Target, nucleoid-associated protein IPM51_12750 from Bacteroidota (possibly one domain of it): MLGKMGDMYAKLKEAKKLADEIKNKLEQTLVEGEAASGDIKVQVNGNRKVLSVTIASAVQHGDKIFLEENIVKALNEALIKAEKLNEEEMKKAAGGILPGFS
Starting binder, an 80-residue minibinder: NKLEKEMLKSLRKAEKKTKNPLYLILISLFREIVIMFFNNGGGPHPPGDDDDDDDDDDDDDEITIEDLIELYEEILDAFQ

Co-folded model of the target and the binder:
């Protein structure tokens, strides 16, 4: 029946809209990684986009290798948090779609 | 049916490229709609040359092949 296919198509468009909304929510959700006792902070969103790096003056003007290593540490911490957040939100949405579909 | 096969093949490739569970579900749902679309004669209305088949006019949504292709490309582009 052509009406059934239209209903399925509309449901798929709504499911894609939900996925896009969750992706937009994750775009606006921030997580933070820290290193050097909080002197280096990195903010990343739920879609793993790096938004900012802040570096305290003492670390900025200090040892180059220490700075570089702790930037990496703060970044990786932030990216791990973002990945966990993304997985949790997508898994929750996927679980909600599956039960409603059966 | 040639287009159906190409769409299903590309969806299978996208399914292997992504680990996003929500997009895997969307790919699976879209695959079933593609199968339904082409099993129903490739669209909402069979072609007719000057045949006056007055079907019930469903003005809600006509799904064209172009609509299906556009949504398919949007889904695949999300993983690029």
């Amino acid at each position: 029946m052509l009406g059934k296919m239209g209903d399925m198509y509309a449901k798929l468009k709504e499911a894609k809209k939900l996925a896009d909304e969750i992706k937009n929510k994750l775009e606006q959700t921030l997580v933070e990684g820290e290193a050097a006792s909080g002197d280096i902070k990195v903010q990343v969103n739920g879609n793993r986009k790096v938004l900012s790096v802040t570096i305290a003056s003492a670390v900025q003007h200090g040892d180059k290798i220490f700075l570089e290593e702790n930037i990496v540490k703060a970044l990786n911490e932030a990216l791990i948090k973002a990945e966990k957040l993304n997985e949790e939100e997508m898994k929750k949405a996927a679980g909600g779609i599956l039960p409603g579909f059966s | 049916n040639k287009l159906e096969k190409e769409m299903l093949k590309s969806l299978r490739k996208a399914e292997k490229k992504t680990k996003n569970p929500l997009y895997l579900i969307l790919i699976s749902l879209f695959r079933e709609i593609v199968i339904m679309f082409f099993n129903n004669g490739g669209g909402p209305h069979p072609p007719g040359d000057d045949d006056d088949d007055d079907d019930d006019d469903d003005d809600d949504d006509e799904i064209t092949i172009e609509d299906l292709i556009e949504l398919y490309e949007e889904i695949l582009d999300a993983f690029q």

Nucleoid-associated proteins help organize bacterial DNA. The site at issue on this one is mostly helical. One stretch runs from L2 to K23 and another from N86 to L98, with F101 in a loop beside them. It mixes greasy side chains (M5, M8, L12, M90, I97, L98), small alanines (A15, A19, A94), an aromatic Y9 and many lysines (K4, K11, K13, K16, K23, K91). On paper, that invites a hydrophobic binder face with acids near its edges.

Structures and binding verdicts alike were computed, not measured. The starting binder had no pose reliable enough to say which residues touched the target. Each candidate below was compared with the best design so far, the parent.

## Candidate 1: L29F/M36G/I63F/D67L

L29 and M36 sat on the binder's helix 2, I63 in the loop before helix 3, and D67 on helix 3. Their contacts in the parent couldn't be read. The swaps put aromatics at 29 and 63, removed the side chain at 36 and replaced an acid with leucine at 67.

Against the target, this variant was predicted to perform worse than the parent, which was kept. There was still no trustworthy pose. Glycine tends to loosen helices, so M36G may have hurt, but four swaps came together and none can be singled out.

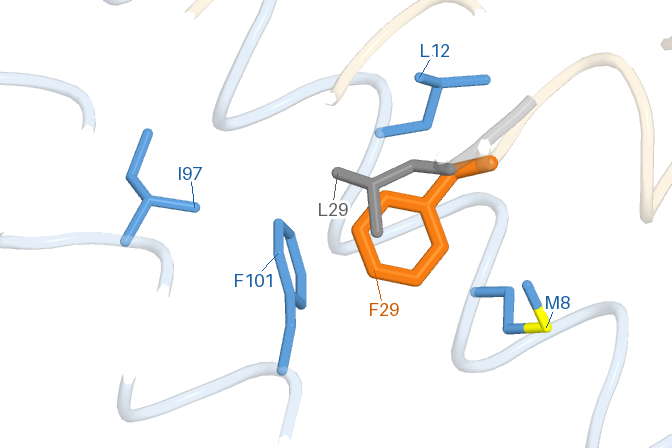
Close-up of L29F, with the old side chain in gray, the new one in orange and target residues M8, L12, I97 and F101 in blue. Throughout, dashed lines are the polar contacts of just the one model drawn; a bond that most other predictions lack is treated as absent in the text.

## Candidate 2: T64F

T64 sat in the loop before helix 3, with no dependable contacts to report. The swap traded a small polar residue for a large aromatic one.

Modeling suggested that T64F, versus the parent, would leave binding about the same. The parent stayed. No reliable contacts appeared; perhaps the side chain simply faced away from the target.

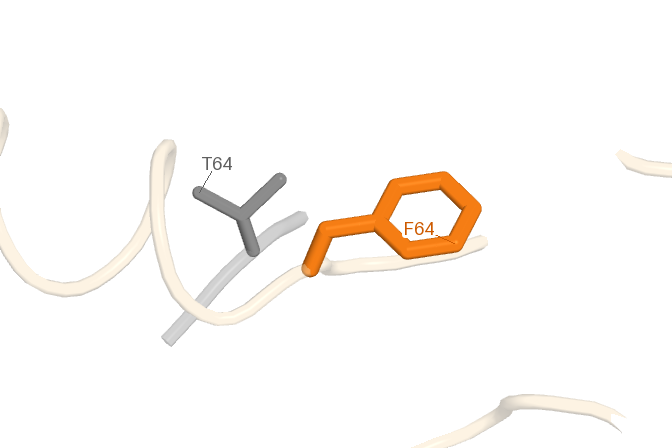
Close-up of T64F, with no target residue close enough to be drawn.

## Candidate 3: P21L

P21 sat near the start of helix 2, its contacts again unknown. Leucine is greasier and, unlike proline, fits comfortably inside a helix.

With P21L adopted, the binder was expected to bind about as before, so the parent was kept. The pose remained too uncertain to explain why.

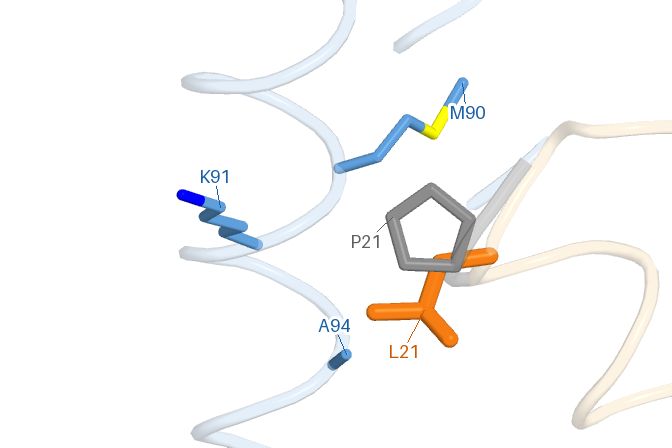
Close-up of P21L, with target residues M90, K91 and A94 drawn.

## Candidate 4: P44A/I63V

P44 lay in the glycine- and proline-rich loop after helix 2, and I63 in the loop before helix 3. Neither had readable contacts. One swap removed a rigid proline; the other trimmed a greasy side chain slightly.

Against the target, the P44A/I63V variant was predicted to perform on par with the parent, which stayed in place. No dependable contacts emerged. Valine is so close to isoleucine that a small effect there would be unsurprising.

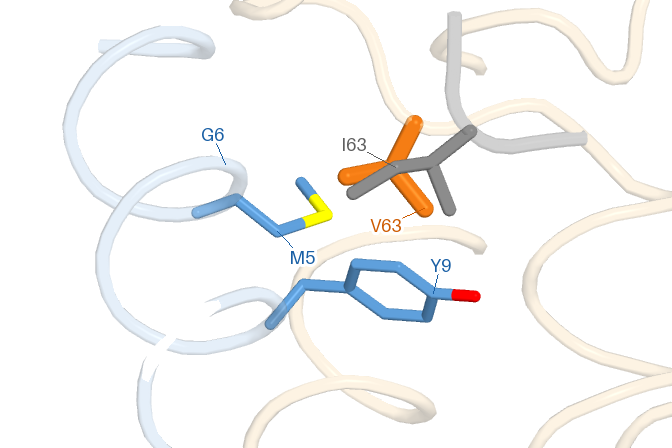
Close-up of I63V, with target residues M5, G6 and Y9 drawn.

## Candidate 5: L29Y

This swap returned to position 29 on helix 2, still without known contacts, and tried an aromatic ring carrying a hydroxyl.

The model suggested that L29Y, versus the parent, would not noticeably change binding. The parent was kept. With no trustworthy pose, the contacts can't say whether the ring found a place on the target.

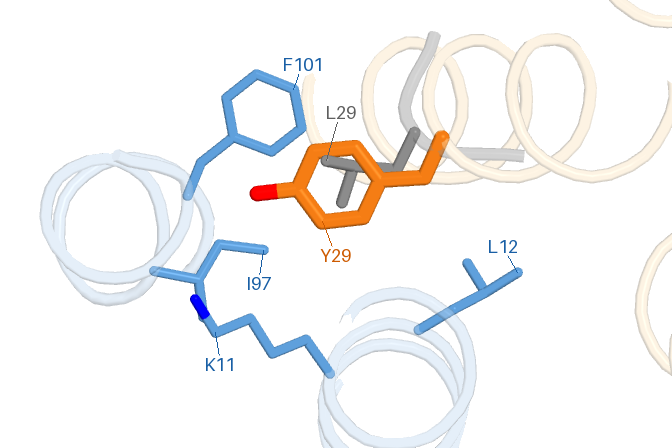
Close-up of L29Y, with target residues K11, L12, I97 and F101 drawn.

## Candidate 6: I63V

Here the valine swap at loop position 63 was made alone, without P44A. The old isoleucine's contacts were still unknown.

Once I63V was adopted, the binder was predicted to bind the target about as before, and the parent stayed. No reliable contacts appeared. The likely reason is modest: one greasy, branched side chain replaced another.

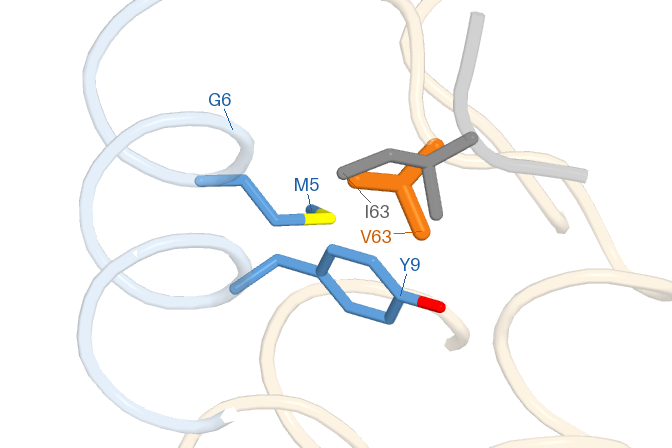
Close-up of I63V, with target residues M5, G6 and Y9 drawn.

## Candidate 7: I63L

Same loop position, now with leucine, which has the same number of carbons as isoleucine but a different shape. There were still no parent contacts to cite.

Against the target, the I63L variant was predicted to perform about as well as the parent, which was retained. The pose was again unclear. Taken with I63V, this hints that position 63 tolerates small changes among aliphatic residues.

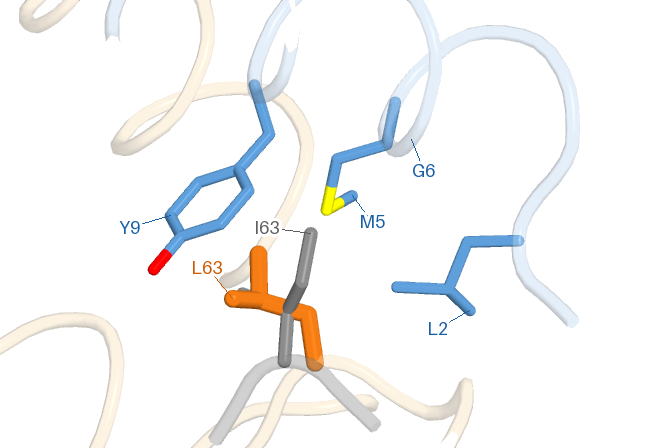
Close-up of I63L, with target residues L2, M5, G6 and Y9 drawn.

## Candidate 8: L22R/L26I/D67I/E74F

L22 and L26 sat on helix 2, D67 and E74 on helix 3, all without readable contacts. The swaps put a positive charge at 22, reshaped the side chain at 26 and replaced two acids with hydrophobics.

The modeled result suggested that the combination, versus the parent, would loosen binding. The parent stayed. No clear contacts formed. Losing two acids and gaining an arginine suits a lysine-rich target poorly, which may have contributed, but the swaps can't be separated.

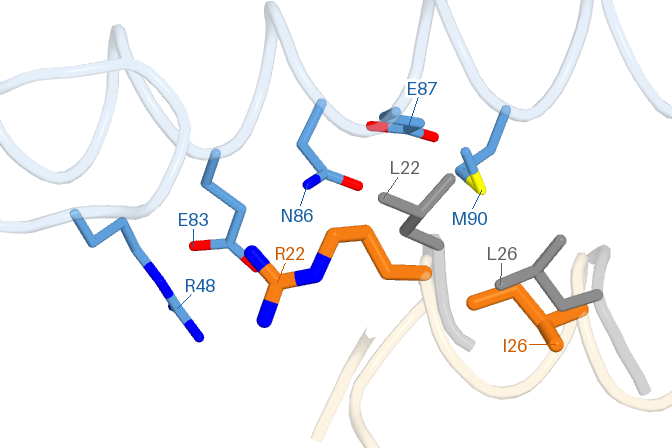
Close-up of L22R and L26I, with the old binder laid onto the new pose and target residues R48, E83, N86, E87 and M90 drawn.

## Candidate 9: L26M

This was a single swap in the middle of helix 2, from leucine to the longer, more flexible methionine. The parent's contacts here were still unknown.

Once L26M was adopted, the binder was predicted to bind far more tightly, and it became the new parent. The pose was now readable, with M26 lying against target L12, A15 and K16. Methionine's flexibility may help it settle among these residues, though the contacts alone don't explain so large a gain.

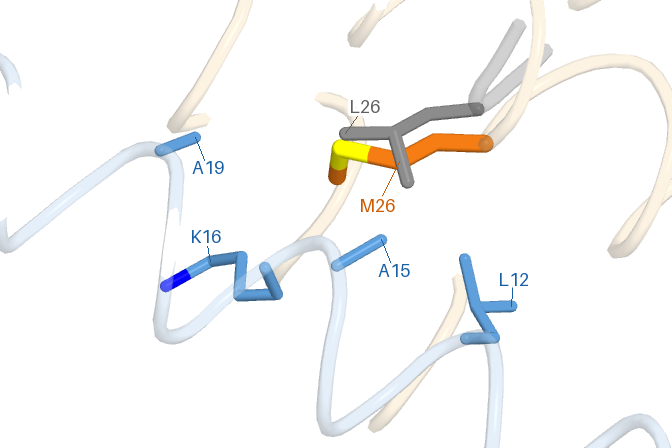
Close-up of L26M, with target residues L12, A15, K16 and A19 drawn.

## Candidate 10: L29M/L71M/A78F/F79D

In the parent, L29 on helix 2 touched target M8, K11, L12 and F101. L71 on helix 3 met Y9 and L12, A78 near the C-terminus met K16, and F79 had no lasting contact.

Against the target, this variant was predicted to perform better than the parent, and it was carried forward. M29 lost M8 but kept its other contacts, and M71 added K13. F78 now covered K16, A19, K23 and M90, while D79 came only lightly against K23. Elsewhere, the binder's L22 lost A15 and L18, I33 gained L12, and D67's backbone hydrogen-bonded to Y9. The larger ring at 78 probably buried more surface, but the gain belongs to the set.

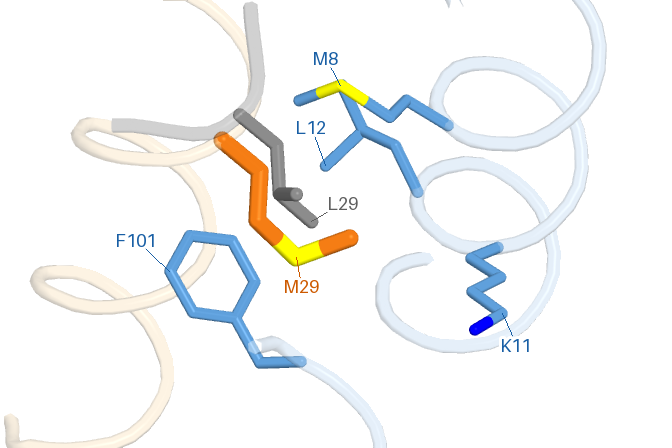
Close-up of L29M, with target residues M8, K11, L12 and F101 drawn.

## Candidate 11: L22M/D67N/E74R/F78Y

L22 touched target A19, M90 and A94. D67 lay against Y9 and hydrogen-bonded to it through its backbone, E74 grazed K16, and F78 covered K16, A19, K23 and M90.

The modeled complex suggested that these swaps, versus the parent, would loosen binding, so the parent stayed. M22 actually reached more residues, adding A15, L18, A93 and I97. But N67 kept only a slight contact with Y9, and R74 sat against K16, like charge near like charge. Y78 gained hydrogen bonds with A19 and K23 but lost K16 and M90. The charge clash is a plausible culprit, not a proven one.

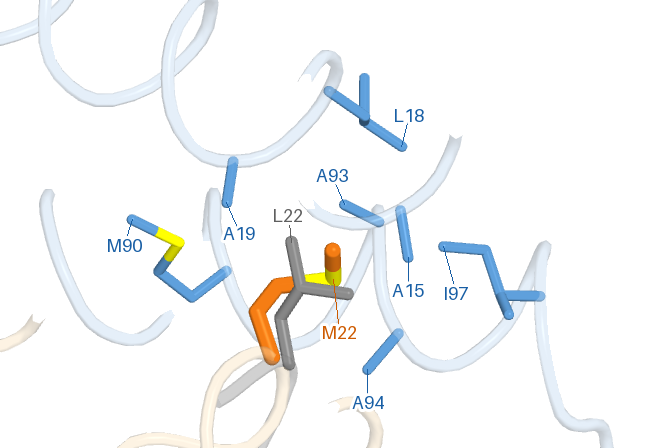
Close-up of L22M, with target residues A15, L18, A19, M90, A93, A94 and I97 drawn.

## Candidate 12: T64F

The phenylalanine swap at loop position 64 was repeated on the new parent, where T64 had no steady contact with the target.

With T64F adopted, the binder was predicted to bind about as before, and the parent was kept. F64 found no steady contact either, so its greasy surface probably had nothing on the target to cover.

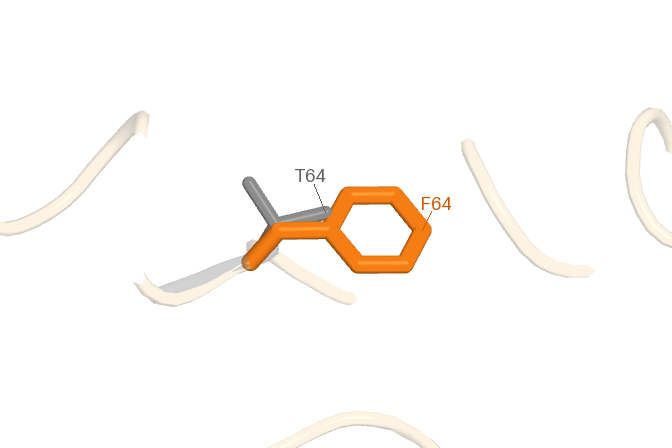
Close-up of T64F, with no target residue close enough to be drawn.

## Candidate 13: N20R

N20, in the loop leading into helix 2, rested against target M90. Arginine is longer and positively charged.

Against the target, the N20R variant was predicted to perform worse than the parent, which stayed. R20 formed a salt bridge with E83 and a hydrogen bond to N86, but also sat near the like-charged R48 and lost M90. Binder residues M29, D67 and F78 gave up contacts with F101, Y9 and M90 respectively, while Y23 gained M90 and E74 gained K16. The new polar contacts probably didn't repay the hydrophobic ones lost.

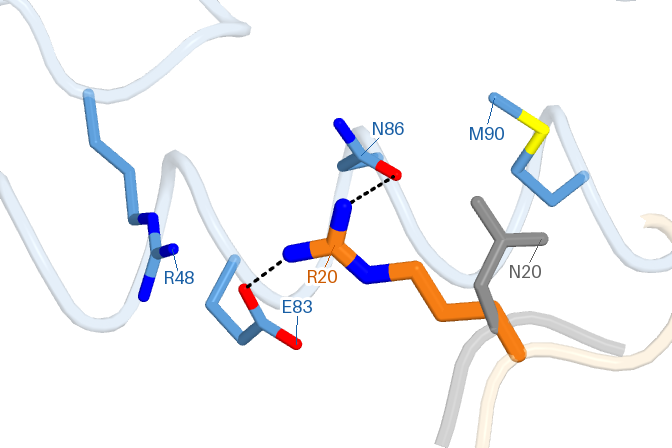
Close-up of N20R, with target residues R48, E83, N86 and M90 drawn.

## Candidate 14: D60E/E62G

Both positions lay at the end of the acidic loop. D60 had no steady contact, and E62 only brushed target G3, M5 and G6.

The model suggested that D60E/E62G, versus the parent, would leave binding about the same. The parent was kept. Neither new residue held a steady contact, so little was probably at stake.

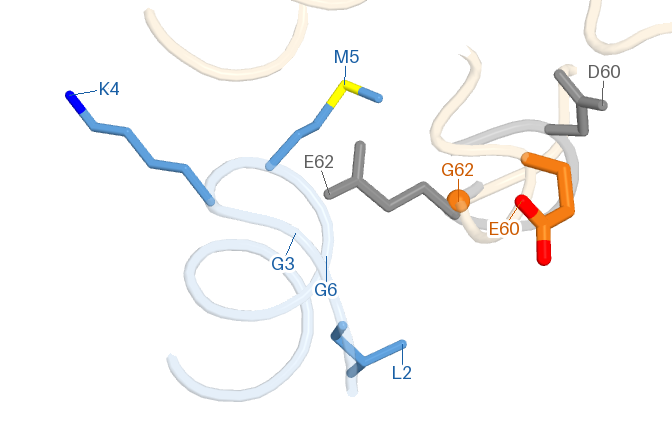
Close-up of E62G and D60E, with target residues L2, G3, K4, M5 and G6 drawn.

## Candidate 15: P21L/M29L/I33Y/I63M

P21 touched target M90 and K91; M29 touched K11, L12 and F101; I33 touched M5, M8, Y9 and L12; and I63 touched M5 and Y9.

Once these swaps were adopted, the binder was predicted to bind far more loosely, so the parent stayed. L21 moved to K91 and A94, L29 lost F101, Y33 kept only M5 and Y9, and M63 kept only Y9. D67's backbone hydrogen bond to Y9 also vanished. Bulky, partly polar tyrosine may suit the greasy spot at 33 poorly, but the blame is shared.

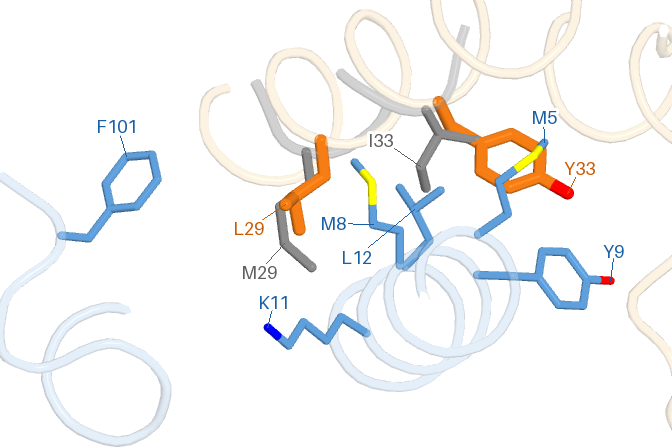
Close-up of I33Y and M29L, with target residues M5, M8, Y9, K11, L12 and F101 drawn.

## Candidate 16: P21A

This swap changed position 21 alone, replacing the proline that touched target M90 and K91 with small alanine.

Against the target, the P21A variant was predicted to perform better than the parent, and it was carried forward. A21 kept K91 but lost M90, so contacts don't explain the gain. A small, helix-friendly residue may simply fit better here.

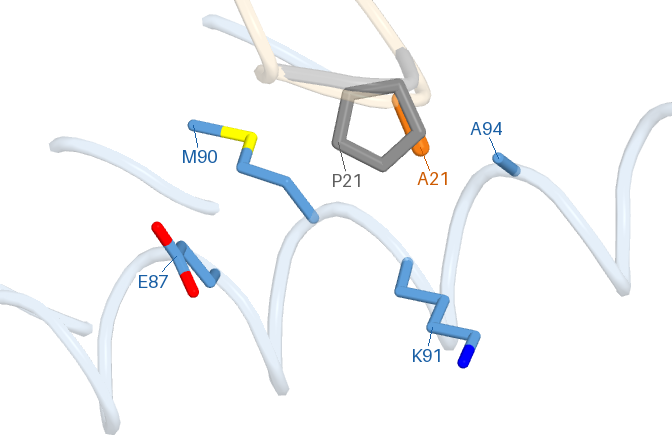
Close-up of P21A, with target residues E87, M90, K91 and A94 drawn.

## Candidate 17: N40S

N40, at the end of helix 2, had no steady contact. Serine is smaller but still polar.

The modeled complex suggested that N40S, versus the parent, would not noticeably change binding, and the parent stayed. S40 made only a faint contact with target M5, probably too little to matter.

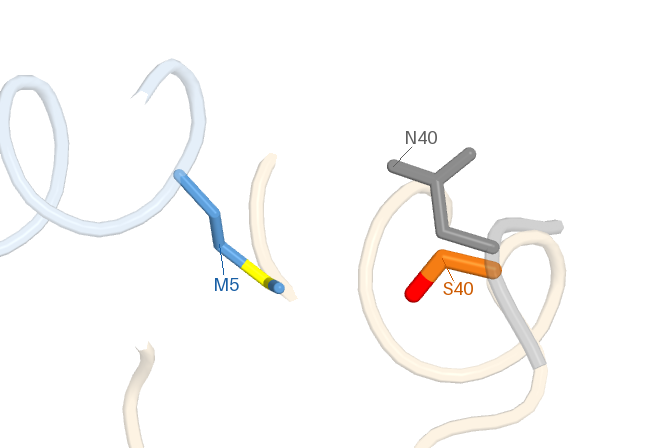
Close-up of N40S, with target residue M5 drawn.

## Candidate 18: I25Y/E62R

I25 on helix 2 nestled against target A94 and L98, while loop residue E62 brushed G3, K4, M5 and G6.

With both swaps adopted, the binder was predicted to bind more loosely, and the parent was kept. Y25 touched A15, I97 and L98 but lost A94; R62 had no steady contact, and the binder's M29 lost F101. Tyrosine's extra bulk may have disturbed the packing, though E62R could share the blame.

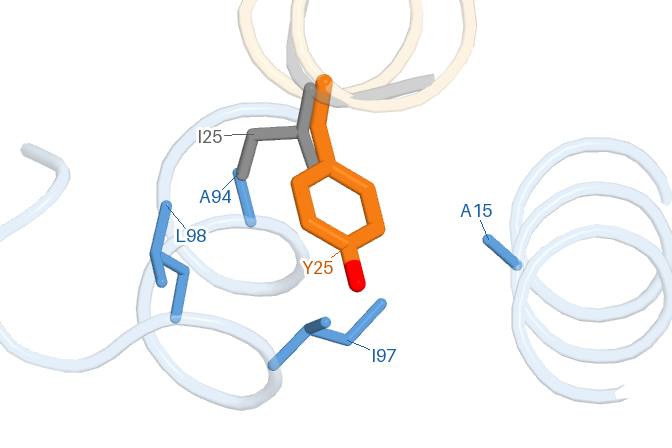
Close-up of I25Y, with target residues A15, A94, I97 and L98 drawn.

## Candidate 19: F30L/I69L

F30 on helix 2 touched target L12. I69 on helix 3 had no steady contact.

Against the target, the F30L/I69L variant was predicted to perform better than the parent, and it was adopted. L30 still met L12 and L69 still met nothing, so the contacts don't account for the gain. Better packing within the binder is possible.

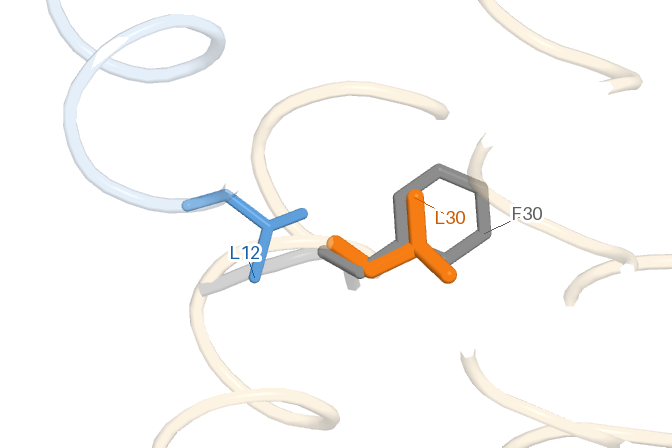
Close-up of F30L, with target residue L12 drawn.

## What this target wants from a binder

Candidate 19 was the best design overall, predicted to bind far better than the start: NKLEKEMLKSLRKAEKKTKNALYLIMISMLREIVIMFFNNGGGPHPPGDDDDDDDDDDDDDEITIEDLLEMYEEILDFDQ

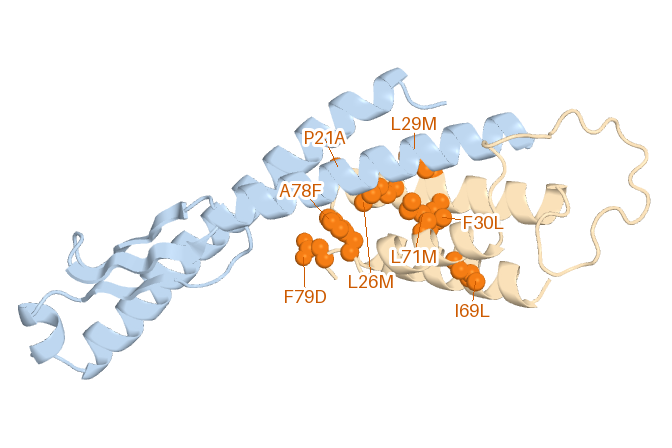
The whole final complex, with the target in pale blue, the binder in pale orange and the side chains that differ from the start as orange spheres.

The predictions favor a greasy helix 2 laid along the target's helices. Positions 22, 25, 26, 29, 30, 33 and 36 carry most of it, with aliphatic side chains or methionine facing M5, M8, L12, A15, A19, A94 and L98. Methionine at 26 has the clearest support, since it was tested alone. Position 21 favors small alanine. Tyrosine at 25 or 33 appeared only in losing combinations, so it is a caution, not a rule.

On helix 3, M71 covers Y9, L12 and K13, and D67 holds Y9. Every combination that replaced D67 was predicted to do worse, so keeping it looks prudent. Near the C-terminus, F78 spans K16, A19, K23 and M90, while D79 pairs with K23 in a salt bridge.

Avoid adding positive charge near the target's lysines and arginine: arginine at 20 scored worse alone, and at 22, 62 and 74 it came only in losing groups. Position 64 seems to offer nothing to gain from added grease, and position 63 accepts valine or leucine without clear benefit.